# Substitutions in a minibinder against a PemK-like protein

An isoleucine on a strand of the target, a PemK-like protein from Methanoregulaceae, offers a binder both a nonpolar surface and a backbone hydrogen bond. Around it lie other aliphatic residues, glycines and lysine-bearing loops. The starting design, a 68-residue minibinder, meets this site with its first two helices and the loop between them.

Target sequence: MKGKIVLLPFPFTDLTKAKLRPALIIFESTKDVIVSFISSKIPDTLLDTEILLAVTNKDFQLSGLKVDSVFKLDKIATILKELIIGEIGEVGSDLKKEINIKLNKIIQF

Starting design: SRAATREFKYDLLEAAPYMSGPGVIRVLRYQRSRPGISEEFREALREVARAGIRMFPGNAGQFRELAQ

In silico complex, binder last:
């Protein structure tokens, strides 16, 4: 499942209501996945931990997303696999390279 | 439960405008294929598929199949 974009409930940011949101799977174990969240809210300035996937990107159609989206690589969570609503797409090889560079900087000692 | 089914349907319909047509179709097919889902839940998936016909005209045939 690593590199897949999934839809899952998002009770973790607003306990008063849940929304289904896309997330990138960055690790898979037996019962869990580790994900980083994806947002359609484009900030004025991207953080060093963020990647914009624009609709004009050659691999945008692979993602299963509809609008310009920001990968928030510092917004990481461990989620039960049973909470995954479904897979909507995946990241392409060029985006994987950029993701690896940024994740390495975030988590490397 | 009936309330959880209605909430799921509305949550999926709220998310669908930010997804590609094929993305929504993948989700509906996955959920439809799960063992032990209730007929009420199956009908909720068909309702989302009917909305998909209008929201994603380029995929209408696949959504019609999912709507039965």

All structures here are computed, and every binding outcome is inferred from them without any measurement. Each step makes one or more substitutions in the incumbent, the best binder so far, and is judged against it.

## 1. Arginine 26 to asparagine

Arg26, in the binder's second helix, forms a salt bridge with target Glu87 and rests against target Ile88. The interaction made by the asparagine variant is predicted to keep about the strength of the incumbent's, and arginine stays. The shorter, neutral Asn26 only grazes those residues, which suggests that the salt bridge is dispensable.

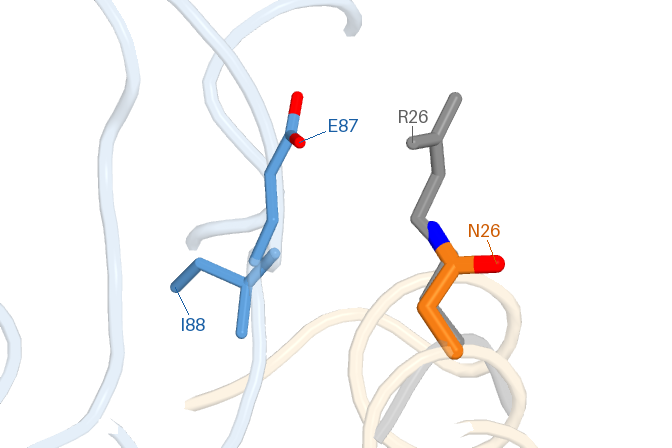
Binder arginine 26 to asparagine beside target Glu87 and Ile88, with the old side chain gray, the new one orange and target residues blue. Dashes in these pictures mark polar contacts in a single prediction; the description keeps to bonds found in a majority of the models.

## 2. Glutamine 31 to methionine

Gln31, further along the second helix, hydrogen-bonds to the backbone of target Ile85. Owing to the substitution with methionine, the modelled complex weakens greatly, and the incumbent stands. The variant has no reliable placement on the target. Methionine has similar reach but no amide, so loss of the hydrogen bond is a likely cause.

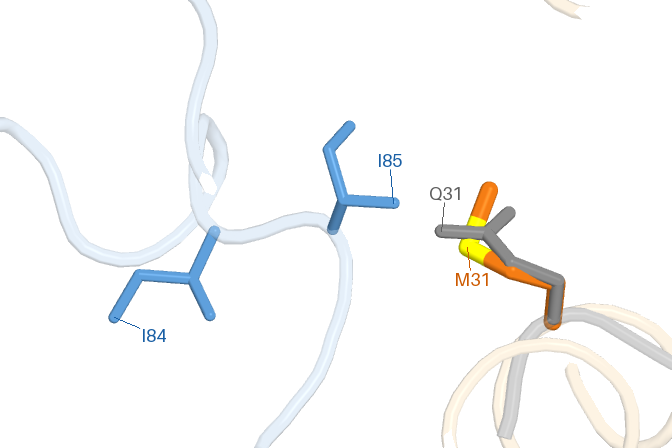
Binder glutamine 31 to methionine, overlaid on the incumbent's pose, with target Ile84 and Ile85.

## 3. Glutamine 31 to isoleucine

Isoleucine now replaces the same glutamine, the binder's polar link to the backbone of target Ile85. The target is expected to associate far less readily with this variant than with the incumbent, so Gln31 remains. No dependable binding mode emerges. Like methionine, isoleucine has no side-chain hydrogen-bond donor, and its extra nonpolar surface apparently does not compensate.

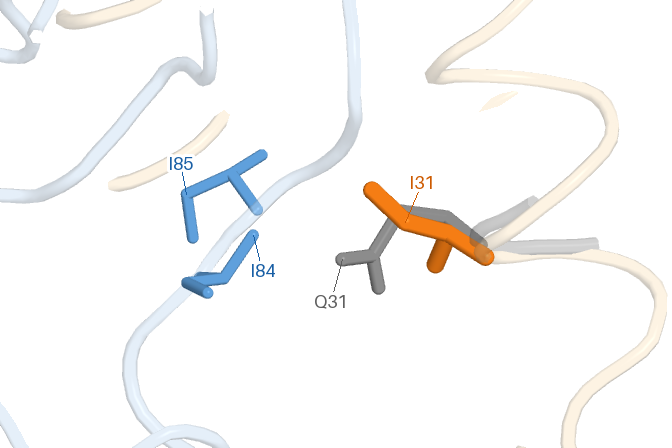
Binder glutamine 31 to isoleucine, overlaid on the incumbent's pose, with target Ile84 and Ile85.

## 4. Glutamate 14 to tryptophan

Glu14, in the binder's first helix, lies against target Lys19 and forms a salt bridge with it. In comparison to the incumbent, the binder carrying tryptophan shows a large loss of predicted affinity and is set aside. Its position on the target is uncertain. Either the lost charge pair or the bulk of the indole ring could be responsible, and this step cannot separate them.

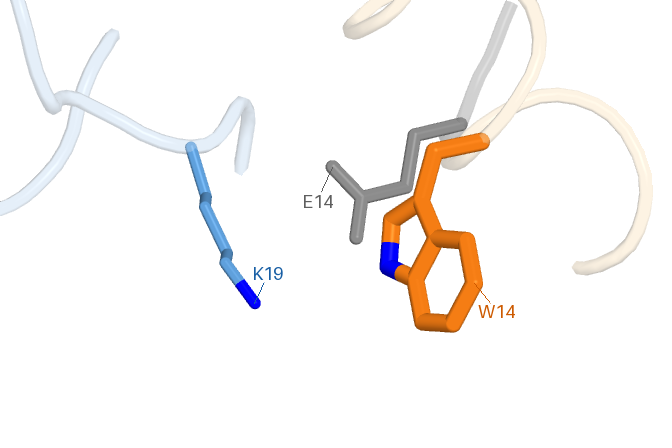
Binder glutamate 14 to tryptophan, with target Lys19.

## 5. Valine 27 to threonine

Val27, in the second helix, sits against target Ile85 and Gly86. In the threonine variant, computed recognition of the target is far poorer than in the incumbent, so valine stays. The new contacts cannot be assigned with confidence. Threonine has nearly the shape of valine but trades a methyl for a hydroxyl, which is probably costly to bury against this nonpolar patch.

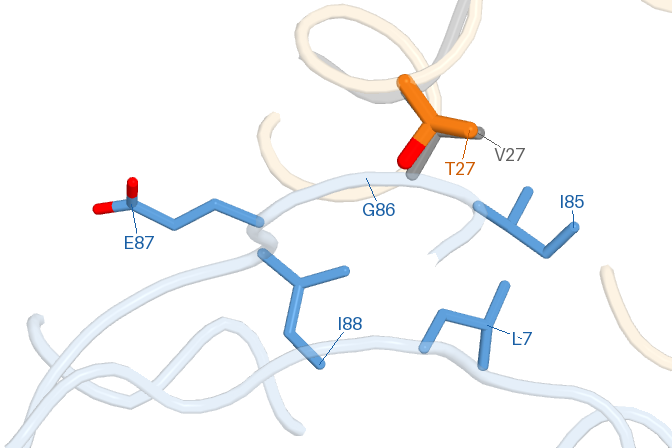
Binder valine 27 to threonine, overlaid on the incumbent's pose, with target Leu7 and Ile85 through Ile88.

## 6. Arginine 26 to glutamine

Glutamine puts a neutral amide in place of binder Arg26, the partner of target Glu87 and Ile88. The modelled interaction loses much of its strength against the incumbent, and the substitution is dropped. The variant finds no well-defined position. Loss of charge alone is a poor explanation, since asparagine is also neutral yet tolerated, and the contacts do not account for the difference.

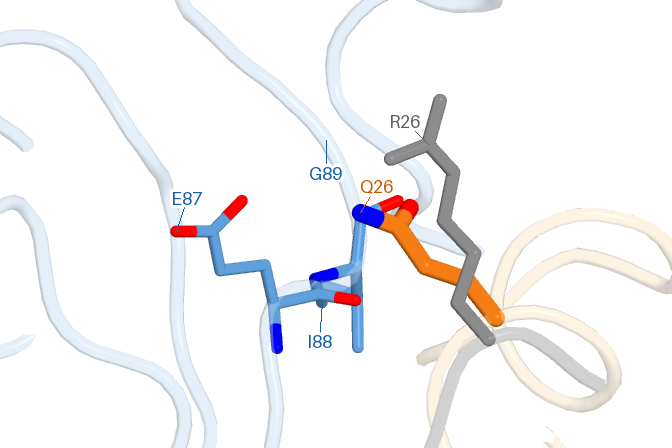
Binder arginine 26 to glutamine, with target Glu87, Ile88 and Gly89.

## 7. Aspartate 11 to threonine

Asp11, in the first helix, leans on Leu20 in a target strand. With threonine in its place, the predicted complex weakens sharply, and the incumbent is unchanged. No trustworthy arrangement of the chains results. Threonine branches at its beta carbon, which may destabilize the helix or crowd the target leucine.

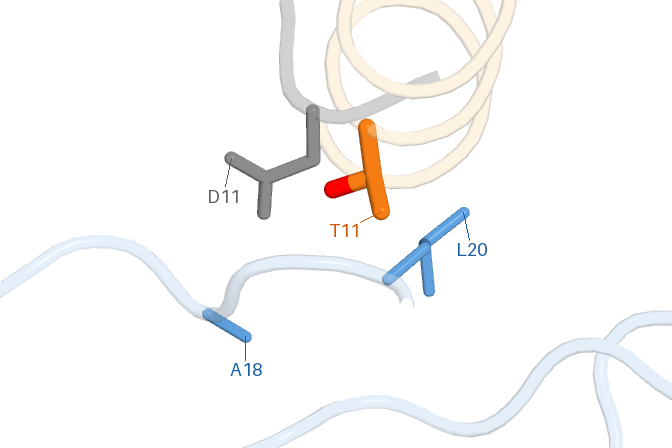
Binder aspartate 11 to threonine, with target Ala18 and Leu20.

## 8. Aspartate 11 to valine

Valine places a nonpolar side chain where binder Asp11 meets target Leu20. The target is predicted to associate much less readily with this variant than with the incumbent, and it is not kept. Its placement is again unresolved. That polar threonine and nonpolar valine fare alike suggests that their shared branched shape is the difficulty.

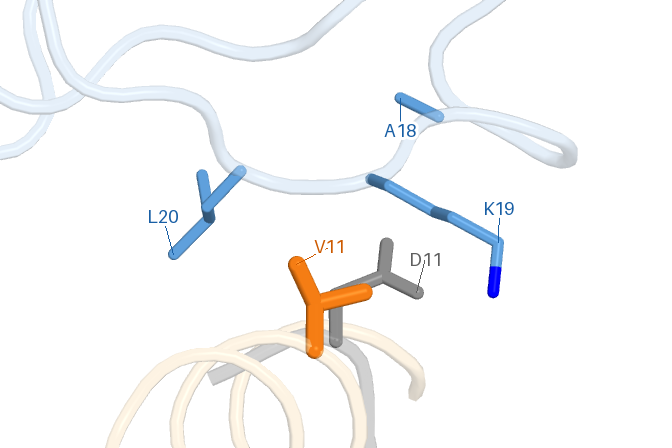
Binder aspartate 11 to valine, with target Ala18, Lys19 and Leu20.

## 9. Arginine 26 to alanine

Alanine cuts binder Arg26, which reaches target Glu87 and Ile88, back to a methyl group. Compared with the incumbent, this binder shows a large loss of computed affinity, so arginine remains. The model gives no firm contacts. With asparagine tolerated, but neither the smaller alanine nor the larger glutamine, no simple rule of size or charge explains this position.

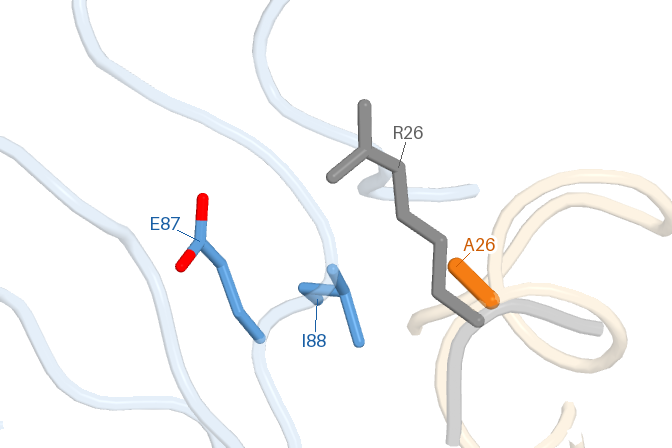
Binder arginine 26 to alanine, with target Glu87 and Ile88.

## 10. Tyrosine 18 to isoleucine

Tyr18, at the end of the first helix, makes a backbone-to-backbone hydrogen bond with Lys66 in a target loop. In the isoleucine variant, predicted recognition of the target is greatly improved, and it becomes the incumbent. Ile18 keeps the hydrogen bond and adds packing against target Pro22 and Val67. A compact aliphatic side chain probably fits this nonpolar surface better than the long, flat phenol does.

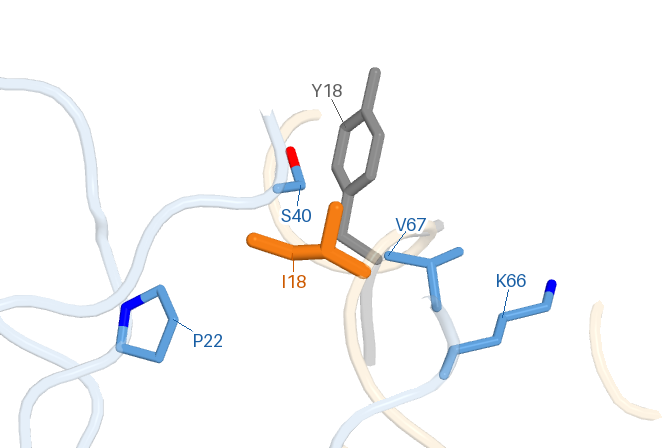
Binder tyrosine 18 to isoleucine, with target Pro22, Ser40, Lys66 and Val67.

## 11. Serine 20 to phenylalanine and glycine 23 to methionine

Ser20, in the binder's loop, nestles against target Gly64 and hydrogen-bonds to its backbone through both main chain and side chain. Binder Gly23, in the second helix, only brushes target Gly64, Glu87 and Ile88. The interaction made by the double variant is computed to be far weaker than the incumbent's, and neither substitution is kept. No convincing bound geometry appears. Phenylalanine removes the serine hydroxyl, and both new side chains may be too bulky for so close an approach, but their effects cannot be separated.

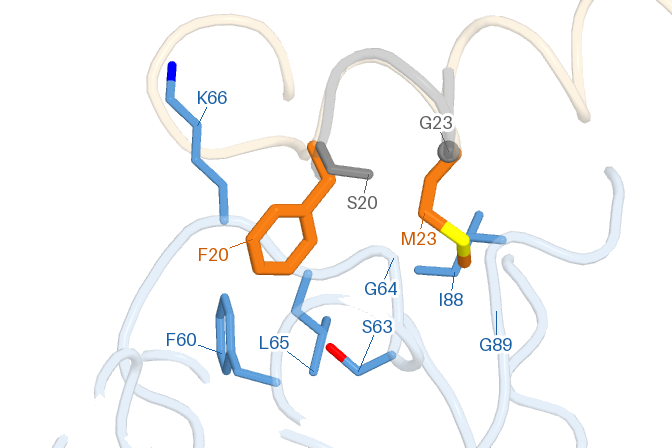
Binder serine 20 to phenylalanine and glycine 23 to methionine, overlaid on the incumbent's pose, with target residues including Gly64, Lys66 and Ile88.

## 12. Isoleucine 18 to glutamine and arginine 26 to tryptophan

Binder Ile18 contacts target Pro22 and Val67 and shares a backbone hydrogen bond with target Lys66. In this incumbent, Arg26 lies against target Ile88 and hydrogen-bonds to its backbone. Owing to the paired substitutions, the modelled complex weakens severely, and both are discarded. The variant cannot be placed reliably. A polar glutamine may suit the nonpolar patch poorly, and tryptophan may not fit beside target Ile88, though neither is tested alone.

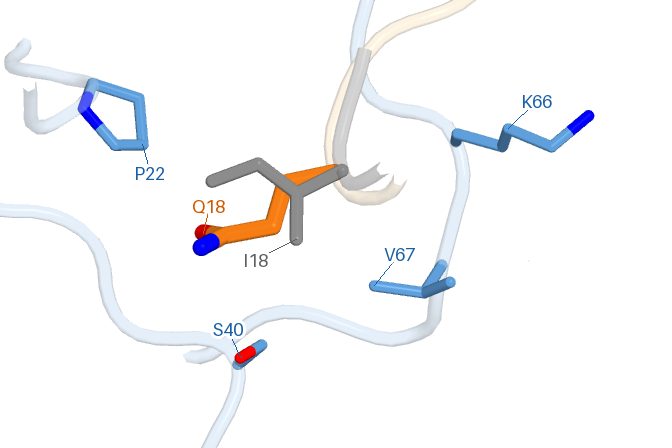
Binder isoleucine 18 to glutamine, with target Pro22, Ser40, Lys66 and Val67.

## 13. Proline 17 to glutamine

Pro17, late in the first helix, makes only glancing contact with target Lys66 and Val67. The target is expected to associate more readily with the glutamine variant, which becomes the incumbent. The backbone of Gln17 hydrogen-bonds to target Lys66, and binder Ala15 now settles against target Leu7. Since the new bond uses the main chain, the gain may owe more to removing proline's rigid ring than to adding an amide.

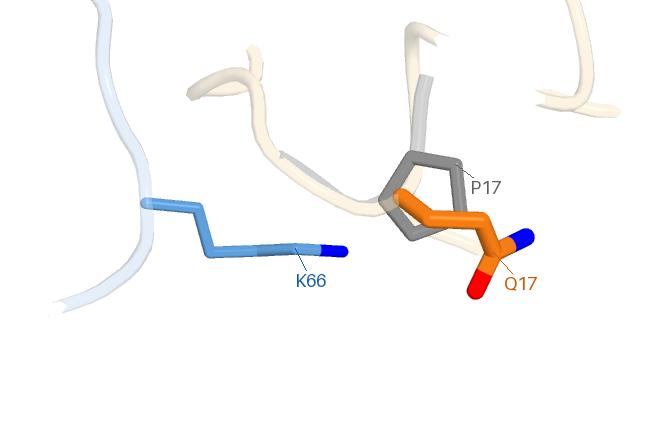
Binder proline 17 to glutamine, with target Lys66.

## 14. Glutamate 7 to arginine

Glu7, early in the first helix, scarcely reaches target Lys17. In comparison to the incumbent, the binder carrying arginine shows essentially no change in predicted affinity, and glutamate stays. Arg7 hydrogen-bonds to the backbone of target Leu15, Thr16 and Ala18, while binder Val27 loses its packing against target Ile85. The gain in one place may be offset by the loss in the other.

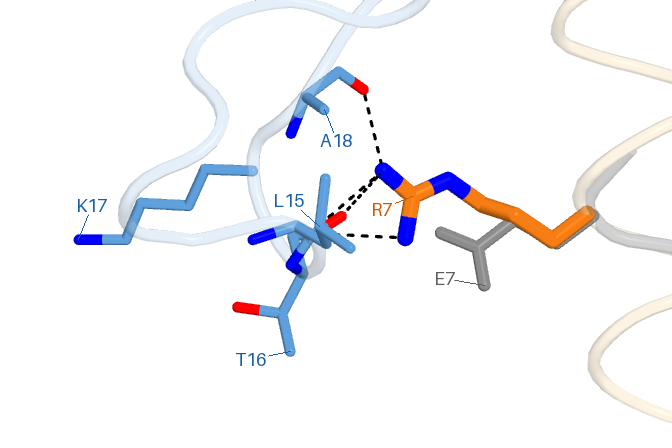
Binder glutamate 7 to arginine, with target Leu15, Thr16, Lys17 and Ala18.

## 15. Aspartate 11 to alanine and glycine 23 to alanine

Binder Asp11 rests on target Leu20, while binder Gly23 skims target Gly64, Glu87 and Ile88. In the double alanine variant, modelled recognition of the target is improved over the incumbent, and both substitutions are carried forward. Ala11 keeps the leucine contact, and Ala23 fits against target Gly64 and Ile88, although binder Arg26 no longer packs against the latter. Alanine favors helices, lacks the branching of threonine and valine at position 11, and may fill a small gap at position 23. Neither substitution can be credited alone.

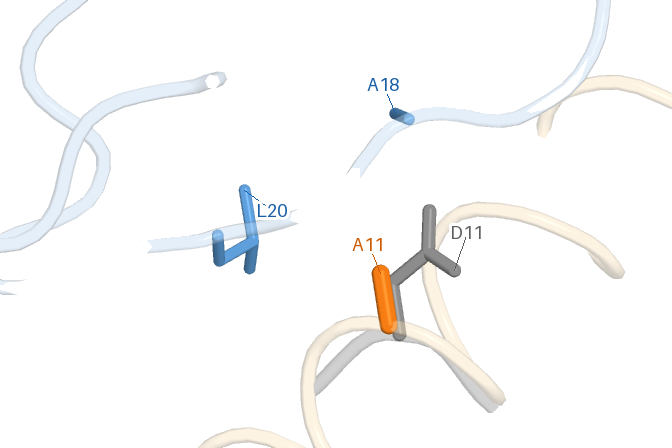
Binder aspartate 11 to alanine, with target Ala18 and Leu20.

## 16. Glutamine 17 to lysine and valine 27 to isoleucine

Binder Gln17 hydrogen-bonds through its backbone to target Lys66, and binder Val27 covers target Ile85 and Gly86. The interaction made by the double variant keeps roughly the predicted strength of the incumbent, which is retained. Lys17 preserves the backbone bond, and Ile27 keeps valine's contacts while also reaching target Ile88. Both seem to conserve the chemistry that matters, although opposing effects could cancel.

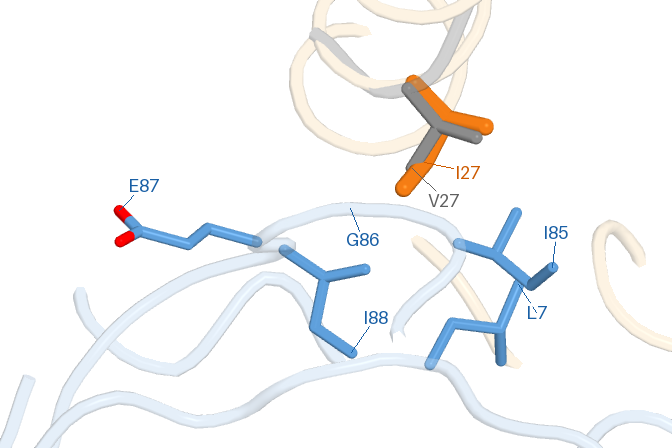
Binder valine 27 to isoleucine, with target Leu7 and Ile85 through Ile88.

## The final design and what the target favors

The best design overall comes from step 15. It carries aspartate 11 to alanine, proline 17 to glutamine, tyrosine 18 to isoleucine and glycine 23 to alanine. Its interface is confidently modelled, and it is predicted to bind far better than the starting design.

Final design: SRAATREFKYALLEAAQIMSGPAVIRVLRYQRSRPGISEEFREALREVARAGIRMFPGNAGQFRELAQ

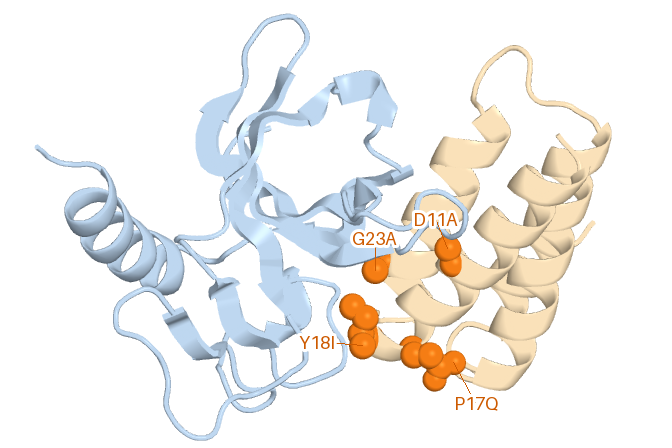
The whole final complex, with the target pale blue, the binder pale orange and side chains that differ from the start as orange spheres.

The predictions favor nonpolar cover over the target's strands. Binder Phe8, Val27 and Tyr30 gather on target Ile85, binder Ala11 and Leu12 on target Leu20, and binder Ala15 and Met19 on target Leu7. The clearest single gain comes from a compact aliphatic side chain at binder position 18, facing target Pro22 and Val67. Alanines at binder positions 11 and 23 are favored as a pair.

The favored polar contacts involve backbone atoms: binder Ser20, Arg26 and Gln31 bond to the main chain of target Gly64, Ile88 and Ile85, respectively, and the binder's own backbone at positions 17 and 18 engages target Lys66. Extra contacts, such as those of arginine at binder position 7, do not by themselves raise predicted affinity.

In the binder, the predictions disfavor beta branching at position 11, tryptophan at 14, proline at 17, bulky residues at 20 and 23 together, polar threonine at 27 and nonpolar replacements for Gln31. Position 26 is best left as arginine, with asparagine the only tolerated alternative among those tried.